The target is a nucleotidyltransferase family protein from a Bacteroidota bacterium.

Target sequence: MGINVDTNILSSRDRMILNKINFAGRFEALSRQHPIRPDLDLLMILDFDLTKEILESFGYKIRYFRSERFFQATEKRDGYEFKFNIALEYGQVELIWAVFRDKKLVRPLSRIWMGLYGLLMNVPREQVPLYPFFGDYDELEAVLRESFSLWEDFKREFLAEYPKPM

Starting nanobody, numbered sequentially along the chain: QVKLQESGGGLVQPGGSLRLSCASSVPVSDLLAMGWYRQAPGKQRELVAGITYRGDTGYADSVKGRFTISRDDAKNTVFLQMNSLTTEDTAVYYCNALYLYNFRDHLYWGQGTQVTVSS

Predicted complex (target, then binder):
């Protein structure tokens, strides 16, 4: 008998949310528009203060987690807590979001974006778009602007489909 | 883990040529990018040349037209052909590679090979 032990199955509701916001197409566009390039200096030292200023300029309160080396934006809305984690190592913009209900992670929507794409599109790893790269802070700002725009759309559509906690 | 082994360094006269090799323990076609960096005494390590998994190449301005990066997927090796060398090219040359594993990037370095350009 088929035993469901895989918490990585997207429901019809979750697929609808992701399709309404065009998650796959927008992630693909970010990847294509901001590729790895042979002249990117992988030893670039991140200007922490400038990076935090850029992130906060989008209107979010930003925390940095030193041991895990990511920045986090958090928003509580309608009984849910939304988190967006952004790691910036090696010129890469690694994008991860999470949703909590009653301090419990909402699965499988809470996931690293490459993994979420793989679940949604049902493609092998080698066909999953790479995270976008940046070569300067103007490019980083452009990547983050679209990434936060996608996160805002995700939050809106999630809240339209998920019931408010009692 | 990815292991990188450089070879081909040595002593050469100004105007001469050297070819550096960087052998990889994993297929080079699986690496997102490989590059050559160099560090001269008293200076910071700097990017010299890079090549991506698609085969795109890039060079520092100081070496354009003199250096060529290439890769041989069958040999799992990336090369740096260095022509028209000057004393300013004297440095330890390091190969590196960016490897995507389980949706996370990892940066690996070789041990370095000395290039000395001297009369």
């Amino acid at each position: 008998m088929g035993i469901n032990v895989d918490t990585n199955i997207l429901s019809s509701r979750d697929r609808m949310i992701l399709n309404k916001i065009n998650f796959a197409g927008r992630f693909e566009a970010l990847s294509r528009q901001h590729p790895i390039r042979p002249d990117l200096d992988l030893l670039m030292i991140l200007d922490f203060d400038l990076t935090k200023e850029i992130l906060e300029s989008f209107g979010y309160k930003i925390r940095y987690f030193r041991s895990e080396r990511f920045f986090q934006a958090t928003e509580k809305r309608d009984g849910y807590e939304f988190k967006f984690n952004i790691a910036l190592e090696y010129g890469q913009v690694e994008l991860i979001w999470a949703v909590f209900r009653d301090k419990k992670l909402v699965r499988p929507l809470s996931r690293i974006w490459m993994g979420l794409y793989g679940l949604l599109m049902n493609v092998p790893r080698e066909q999953v778009p790479l995270y976008p790269f940046f070569g300067d802070y103007d490019e980083l700002e452009a990547v983050l602007r679209e990434s936060f725009s996608l996160w805002e759309d995700f939050k809106r559509e999630f809240l339209a489909e998920y019931p408010k906690p009692m | 883990q990815v292991k990188l082994q450089e070879s081909g360094g040595g002593l050469v006269q100004p105007g001469g040529s050297l070819r550096l090799s960087c052998a990889s323990s994993v297929p080079v076609s699986d690496l997102l990018a490989m590059g050559w960096y160099r560090q001269a005494p008293g200076k910071q390590r700097e990017l010299v040349a890079g090549i991506t998994y698609r085969g795109d190449t890039g060079y520092a301005d100081s070496v354009k037209g003199r250096f060529t990066i290439s890769r041989d997927d069958a040999k799992n090796t990336v090369f740096l052909q260095m022509n028209s060398l000057t004393t300013e090219d004297t440095a330890v040359y390091y190969c590196n590679a960016l490897y995507l594993y389980n949706f996370r990037d990892h940066l690996y370095w070789g041990q370095g090979t000395q290039v000395t350009v001297s009369s």

All structures and effects described here come from a prediction model and may not match real binding.

The first mutant is L98P, in CDR3 of the binder, where the leucine rests against the target's L42, Y90 and F133. The predicted binding outlook is strongly negative. The model cannot place this mutant on the target with confidence. Proline is shorter than leucine and constrains the backbone, so it probably leaves this hydrophobic patch uncovered and may also distort the base of the loop.

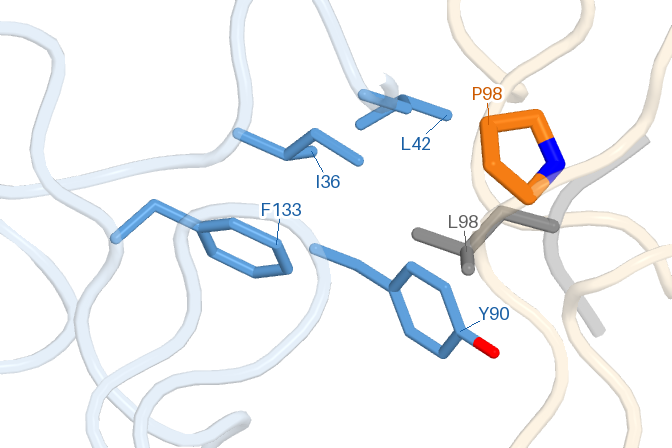
L98P laid onto the baseline pose near target I36, L42, Y90 and F133, with the old side chain gray, the new one orange and target residues blue. Throughout, dashed lines are the polar contacts of just the one model drawn; a bond that most other predictions lack is treated as absent in the text.

R104K+L107R changes two CDR3 residues. R104 only grazes target E94, while L107 lies against target L42 and Y90. The modelled bond with the target is far weaker than in the baseline, and no reliable pose emerges. R104K keeps its charge, whereas L107R brings a charge to a nonpolar contact. That makes L107R the likelier cause, although the two are not separated here.

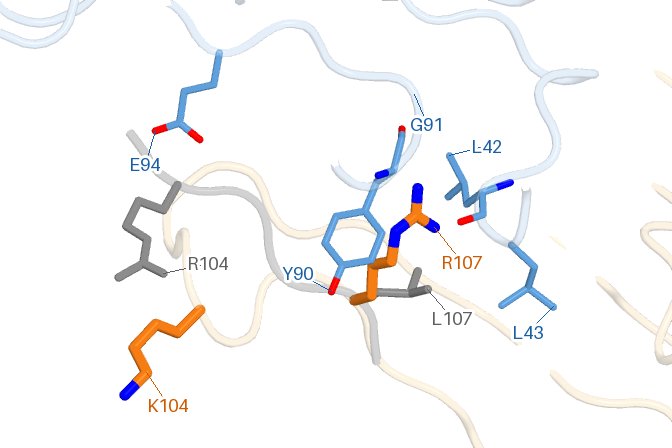
R104K+L107R laid onto the baseline pose, with target L42, L43, Y90, G91 and E94.

L107P alone replaces the same leucine, the one against target L42 and Y90. Introducing it lowers the predicted affinity. The proline still meets Y90 but not L42, and binder L98 loses its own contact with Y90. Elsewhere, binder F103 reaches target I112, and binder R104 settles against target E94 in a salt bridge. These gains apparently do not make up for a short, rigid residue that loosens the packing around Y90.

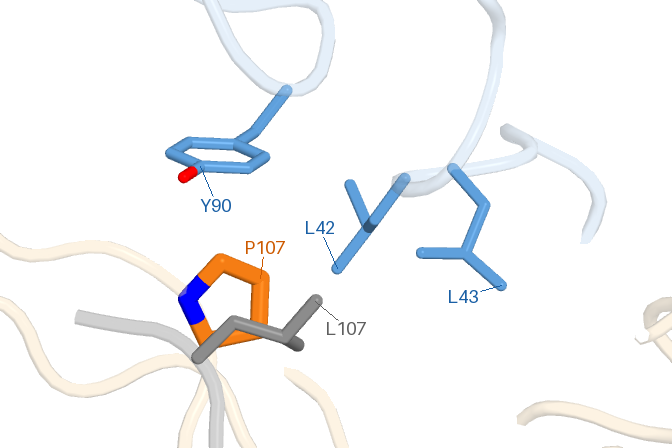
L107P beside target L42, L43 and Y90.

T57V+L107T pairs a change in CDR2, where T57 just brushes target P38, with another replacement for the leucine on target L42 and Y90. The computed outlook for binding is very poor, and the complex has no dependable pose. Threonine is smaller and more polar than leucine and may cover the patch badly, but a cost from T57V cannot be excluded.

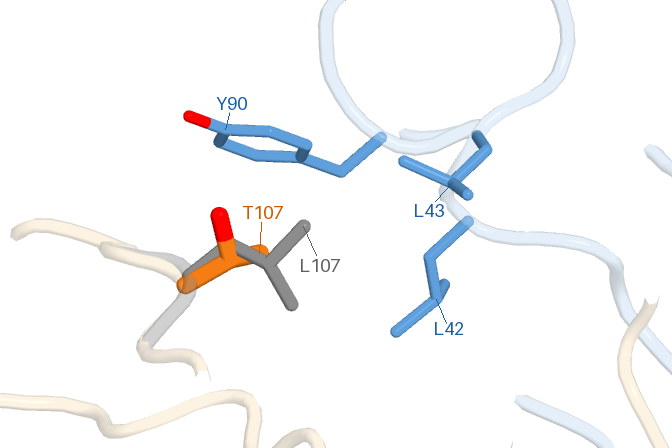
L107T laid onto the baseline pose, with target L42, L43 and Y90.

G50L+T57Q alters two CDR2 residues that each make only glancing contact with target P38. This mutant is expected to hold the target much less tightly than the baseline does. Its position on the target is uncertain. Both mutations add bulk, and a leucine in place of glycine may crowd the target loop around P38. A light contact need not mean there is room to spare.

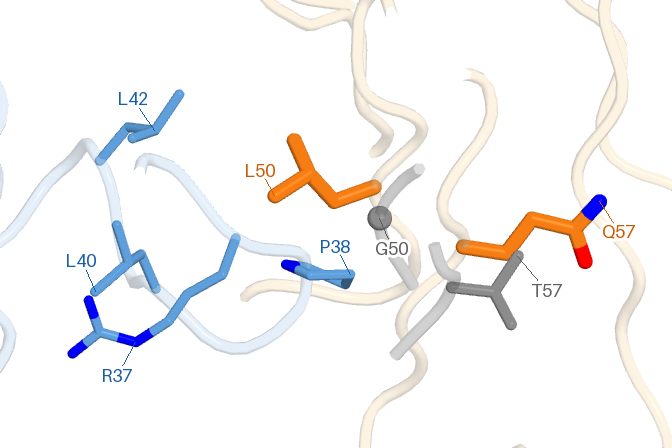
G50L+T57Q with target R37, P38, L40 and L42.

L100F exchanges the CDR3 leucine that sits on target M114, a helix residue, for an aromatic ring. The exchange sharply reduces the predicted affinity and leaves no trustworthy pose. Since both side chains are hydrophobic, shape is the likely problem: a broad, flat ring may not fit where the branched leucine does.

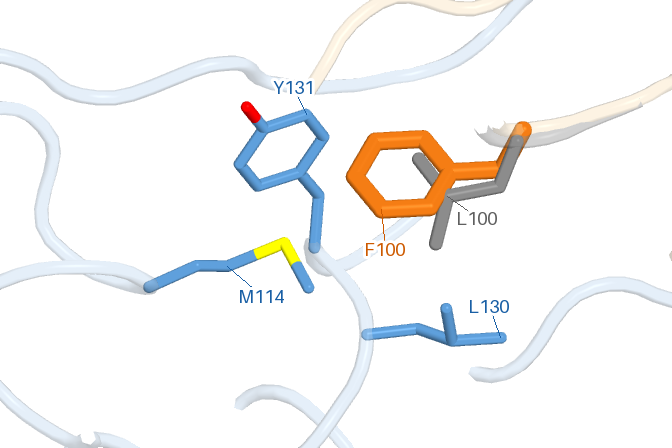
L100F with target M114, L130 and Y131.

L32F makes the same substitution in CDR1, where the leucine leans on target L130. Binding is predicted to suffer. The model again fails to settle on a pose, so there are no new contacts to inspect. One plausible reading is that the space beside L130 suits a compact aliphatic group better than a ring.

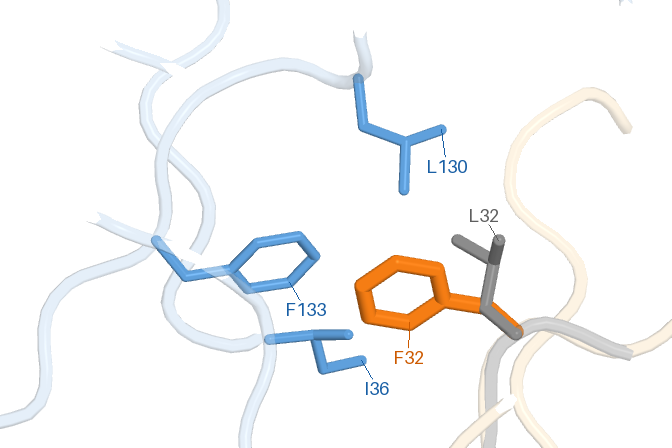
L32F laid onto the baseline pose, with target I36, L130 and F133.

L32D+R54V replaces that leucine on target L130 along with CDR2 residue R54, which scarcely reaches target P35. The modelled interaction is far weaker than the baseline's, with no convincing placement. Aspartate would have to give up water to sit against a leucine that offers its charge nothing in return. This could account for the loss, though R54V may contribute.

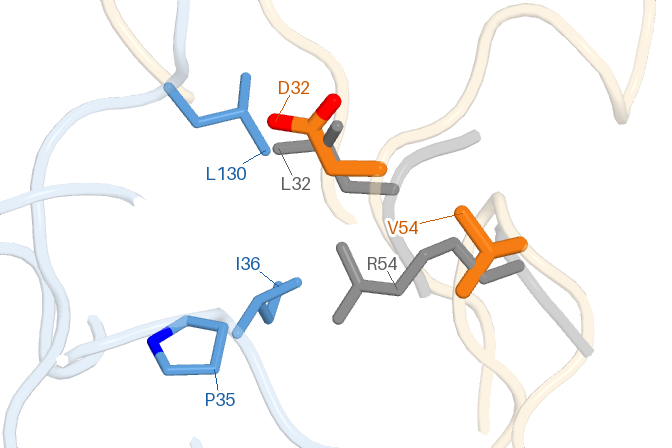
L32D+R54V with target P35, I36 and L130.

D105N swaps an acid for its amide in CDR3, where the aspartate lies against target Q92 and hydrogen bonds to it. The mutation raises the predicted affinity and becomes the baseline. Asparagine keeps both interactions with Q92. Binder F103 also gains contact with target I112, and binder R104 closes on target E94 to form a salt bridge. Removing a negative charge next to R104 may free it to pair with E94, while the amide remains a good partner for glutamine.

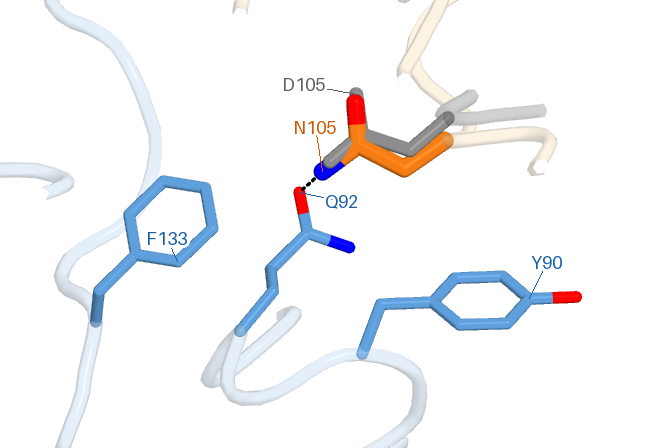
D105N with target Y90, Q92 and F133.

A33V+H106Y is made on this D105N background. A33 in CDR1 hardly reaches target I36, and H106 in CDR3 only skims target Y90. The predicted binding outlook is positive, and both mutations are carried forward. V33 now presses against I36, whereas Y106 is as marginal as the histidine was. The contacts suggest that valine fills a small hydrophobic gap, but neither mutation is tested alone.

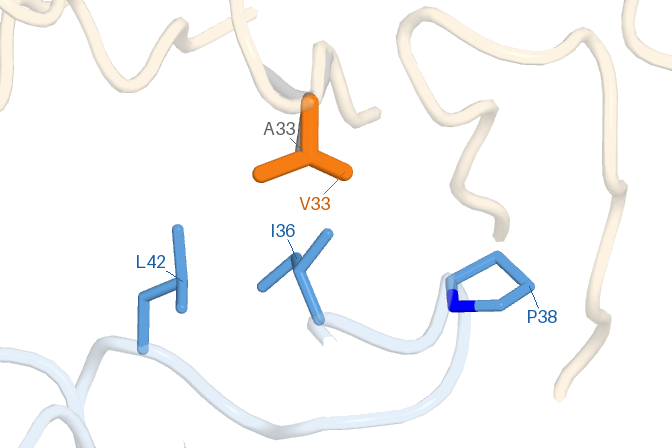
A33V with target I36, P38 and L42.

F103K+Y106Q changes two aromatic residues in CDR3. In the baseline, F103 nestles among target I3, I112, M114, G115 and R125, and Y106 grazes target Y90. The mutant's computed hold on the target is far weaker. K103 merely brushes target E94 and I112, Q106 stays at the edge of Y90, and binder R104 gains a hydrogen bond to the backbone of target E68. Loss of the ring's broad packing is the probable cause, and a lysine may also be unwelcome near target R125.

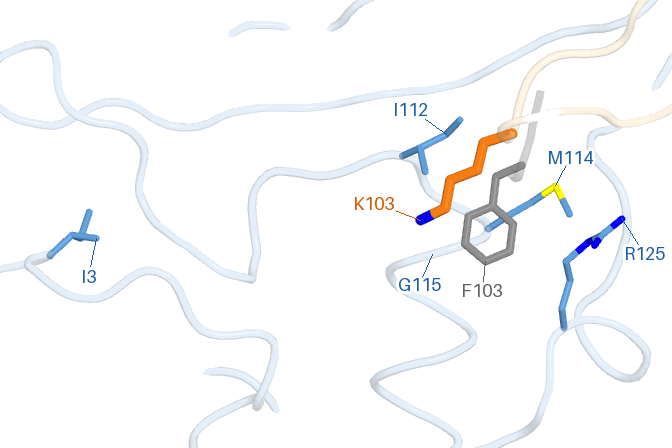
F103K with target I3, I112, M114, G115 and R125.

D56H+T57L returns to CDR2, where D56 rests on target P38 and T57 touches it lightly. Introducing the pair greatly decreases the expected affinity. H56 still rests on P38, L57 remains peripheral, and binder F103 even adds a backbone hydrogen bond to target Y131. The contacts do not explain this loss.

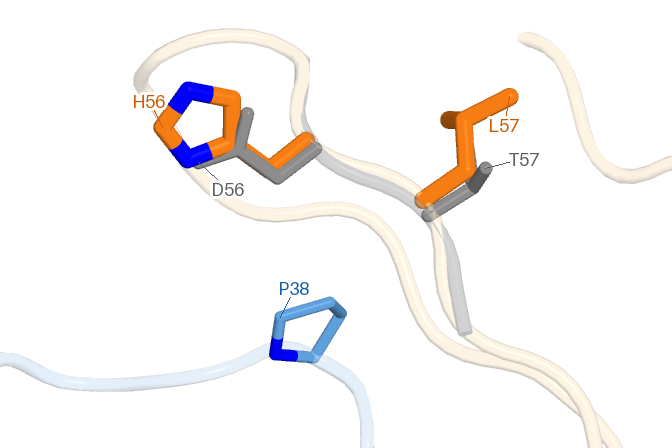
D56H+T57L beside target P38.

L100F+L107N replaces the CDR3 leucine on target M114 and the one on target L42 and Y90. The outlook for binding is predicted to be strongly unfavorable. F100 touches both M114 and target L130, while N107 keeps only Y90. Binder Y37, in the framework, loses its hydrogen bond to target D41, and binder N105 no longer lies snugly against target Q92. The ring may be nudging the binder out of position, in keeping with the earlier result for L100F alone, and the polar N107 may add to the cost.

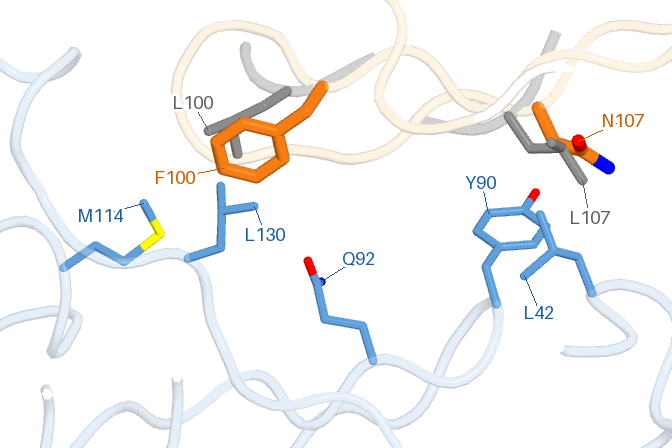
L100F+L107N with target L42, Y90, Q92, M114 and L130.

Y106F removes the hydroxyl from the CDR3 tyrosine that skims target Y90. The modelled bond is about as strong as in the baseline, which keeps Y106. F106 has no consistent contact with the target, and binder T52 picks up target I36. The hydroxyl seems to matter little, as expected for a residue at the rim of the interface.

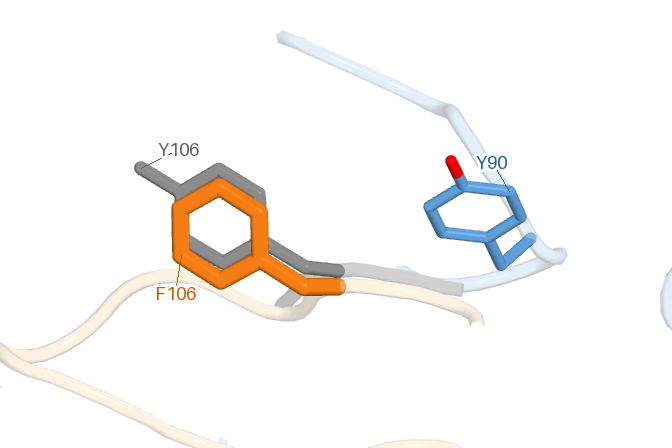
Y106F near target Y90.

L100A+Y106S shrinks the leucine on target M114 and the tyrosine at the edge of target Y90. Together the mutations cut the predicted affinity steeply. A100 makes no lasting contact with the target, and S106 still grazes Y90. Uncovering M114 is the likelier cause, though Y106S may share in it. Taken with L100F, this suggests that position 100 needs something close to leucine in size and shape.

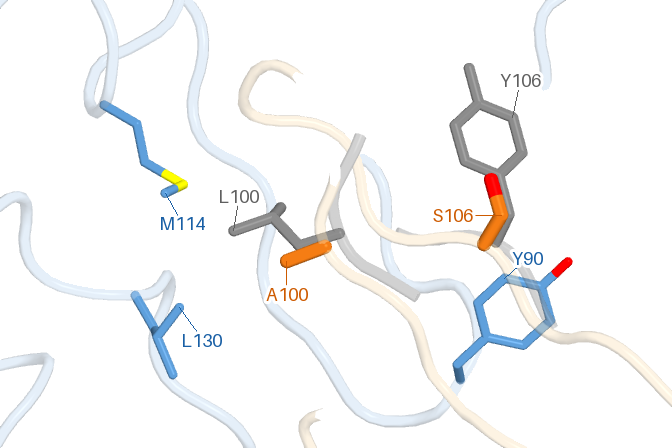
L100A+Y106S with target Y90, M114 and L130.

L32V+V33I changes neighboring CDR1 residues, of which L32 leans on target L130 and V33 on target I36. The computed binding outlook is favorable, and this mutant becomes the baseline. V32 keeps L130 and adds I36, while I33 keeps I36 and extends to target P38. Binder T52 gains I36 and binder R104 gains target I112, although binder L107 slips off target L42. Shortening one side chain while lengthening the other probably gives a closer fit around I36, but the credit belongs to the pair.

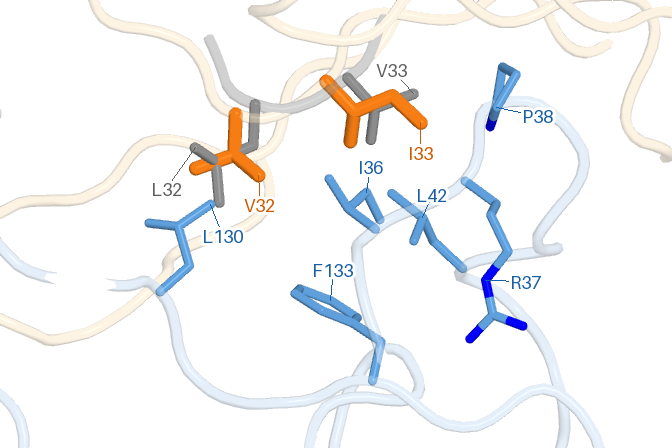
L32V+V33I with target I36, R37, P38, L42, L130 and F133.

L98Q replaces the CDR3 leucine that, in the current baseline, sits against target Y90 and F133. The mutant is predicted to bind far more weakly. Q98 has only faint contact with these residues and with target L42. Glutamine is comparable to leucine in size, but its polar amide is probably a poor match for this hydrophobic surface. As with L98P, the result suggests that the patch needs full nonpolar coverage.

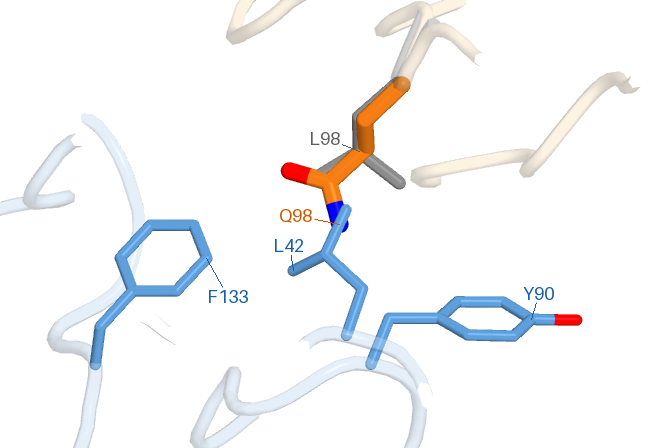
L98Q with target L42, Y90 and F133.

Y101F removes the hydroxyl from a CDR3 tyrosine that has no stable contact with the target. Introducing it leaves the expected affinity about unchanged, and the baseline keeps Y101. F101 comes just within reach of target R125. The position appears too peripheral for this small change to matter.

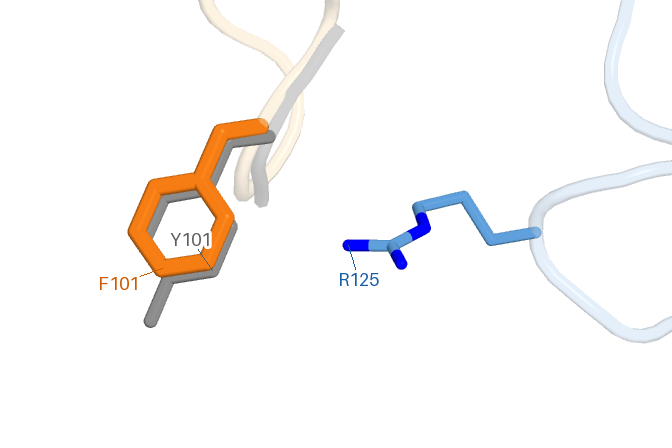
Y101F near target R125.

The best design overall is the L32V+V33I mutant, which differs from the starting nanobody by L32V+A33I+D105N+H106Y. It is predicted to bind far better than the start, and its interface is modelled with confidence.

Final sequence: QVKLQESGGGLVQPGGSLRLSCASSVPVSDLVIMGWYRQAPGKQRELVAGITYRGDTGYADSVKGRFTISRDDAKNTVFLQMNSLTTEDTAVYYCNALYLYNFRNYLYWGQGTQVTVSS

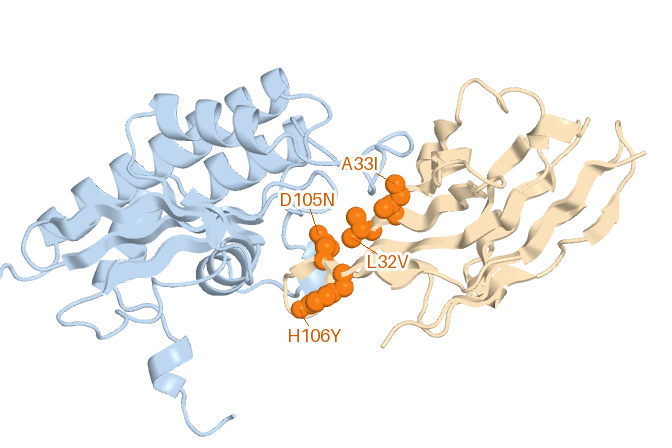
The whole final complex, with the target pale blue, the binder pale orange and the side chains that differ from the start as orange spheres.

For this target, the predictions favor closely fitted hydrophobic side chains on a surface made largely of loops. In CDR1, they favor compact, branched residues: V32 and I33 together cover target I36, P38 and L130. In CDR3, they favor leucine at binder position 98 against target Y90 and F133, at 100 against M114, and at 107 against Y90. The aromatic F103 is worth keeping against target M114, G115 and R125. Among the polar contacts, the model prefers a neutral amide at binder position 105 for target Q92, with R104 alongside forming a salt bridge to target E94.

Other binder contacts persist from start to finish without being mutated, so their preferences are untested. Framework Y37 hydrogen bonds to target D41 and the backbone of L42, and joins binder R45 and W109 against target L43. Binder L47 rests on target D39, and CDR2 residues T52 and Y53 lie along target I36 to P38 and L130. Binder positions 101 and 106 are marginal and accept either tyrosine or phenylalanine.

The predictions argue against proline at binder positions 98 and 107, phenylalanine at 32 and 100, and glutamine at 98. They also disfavor charged or polar residues at 32, 103 and 107, alanine at 100, and the changes tried at 50, 56 and 57 near target P38, although that evidence comes only from paired mutations. The predicted gains come from modest changes that preserve the main contacts and refine their fit or charge.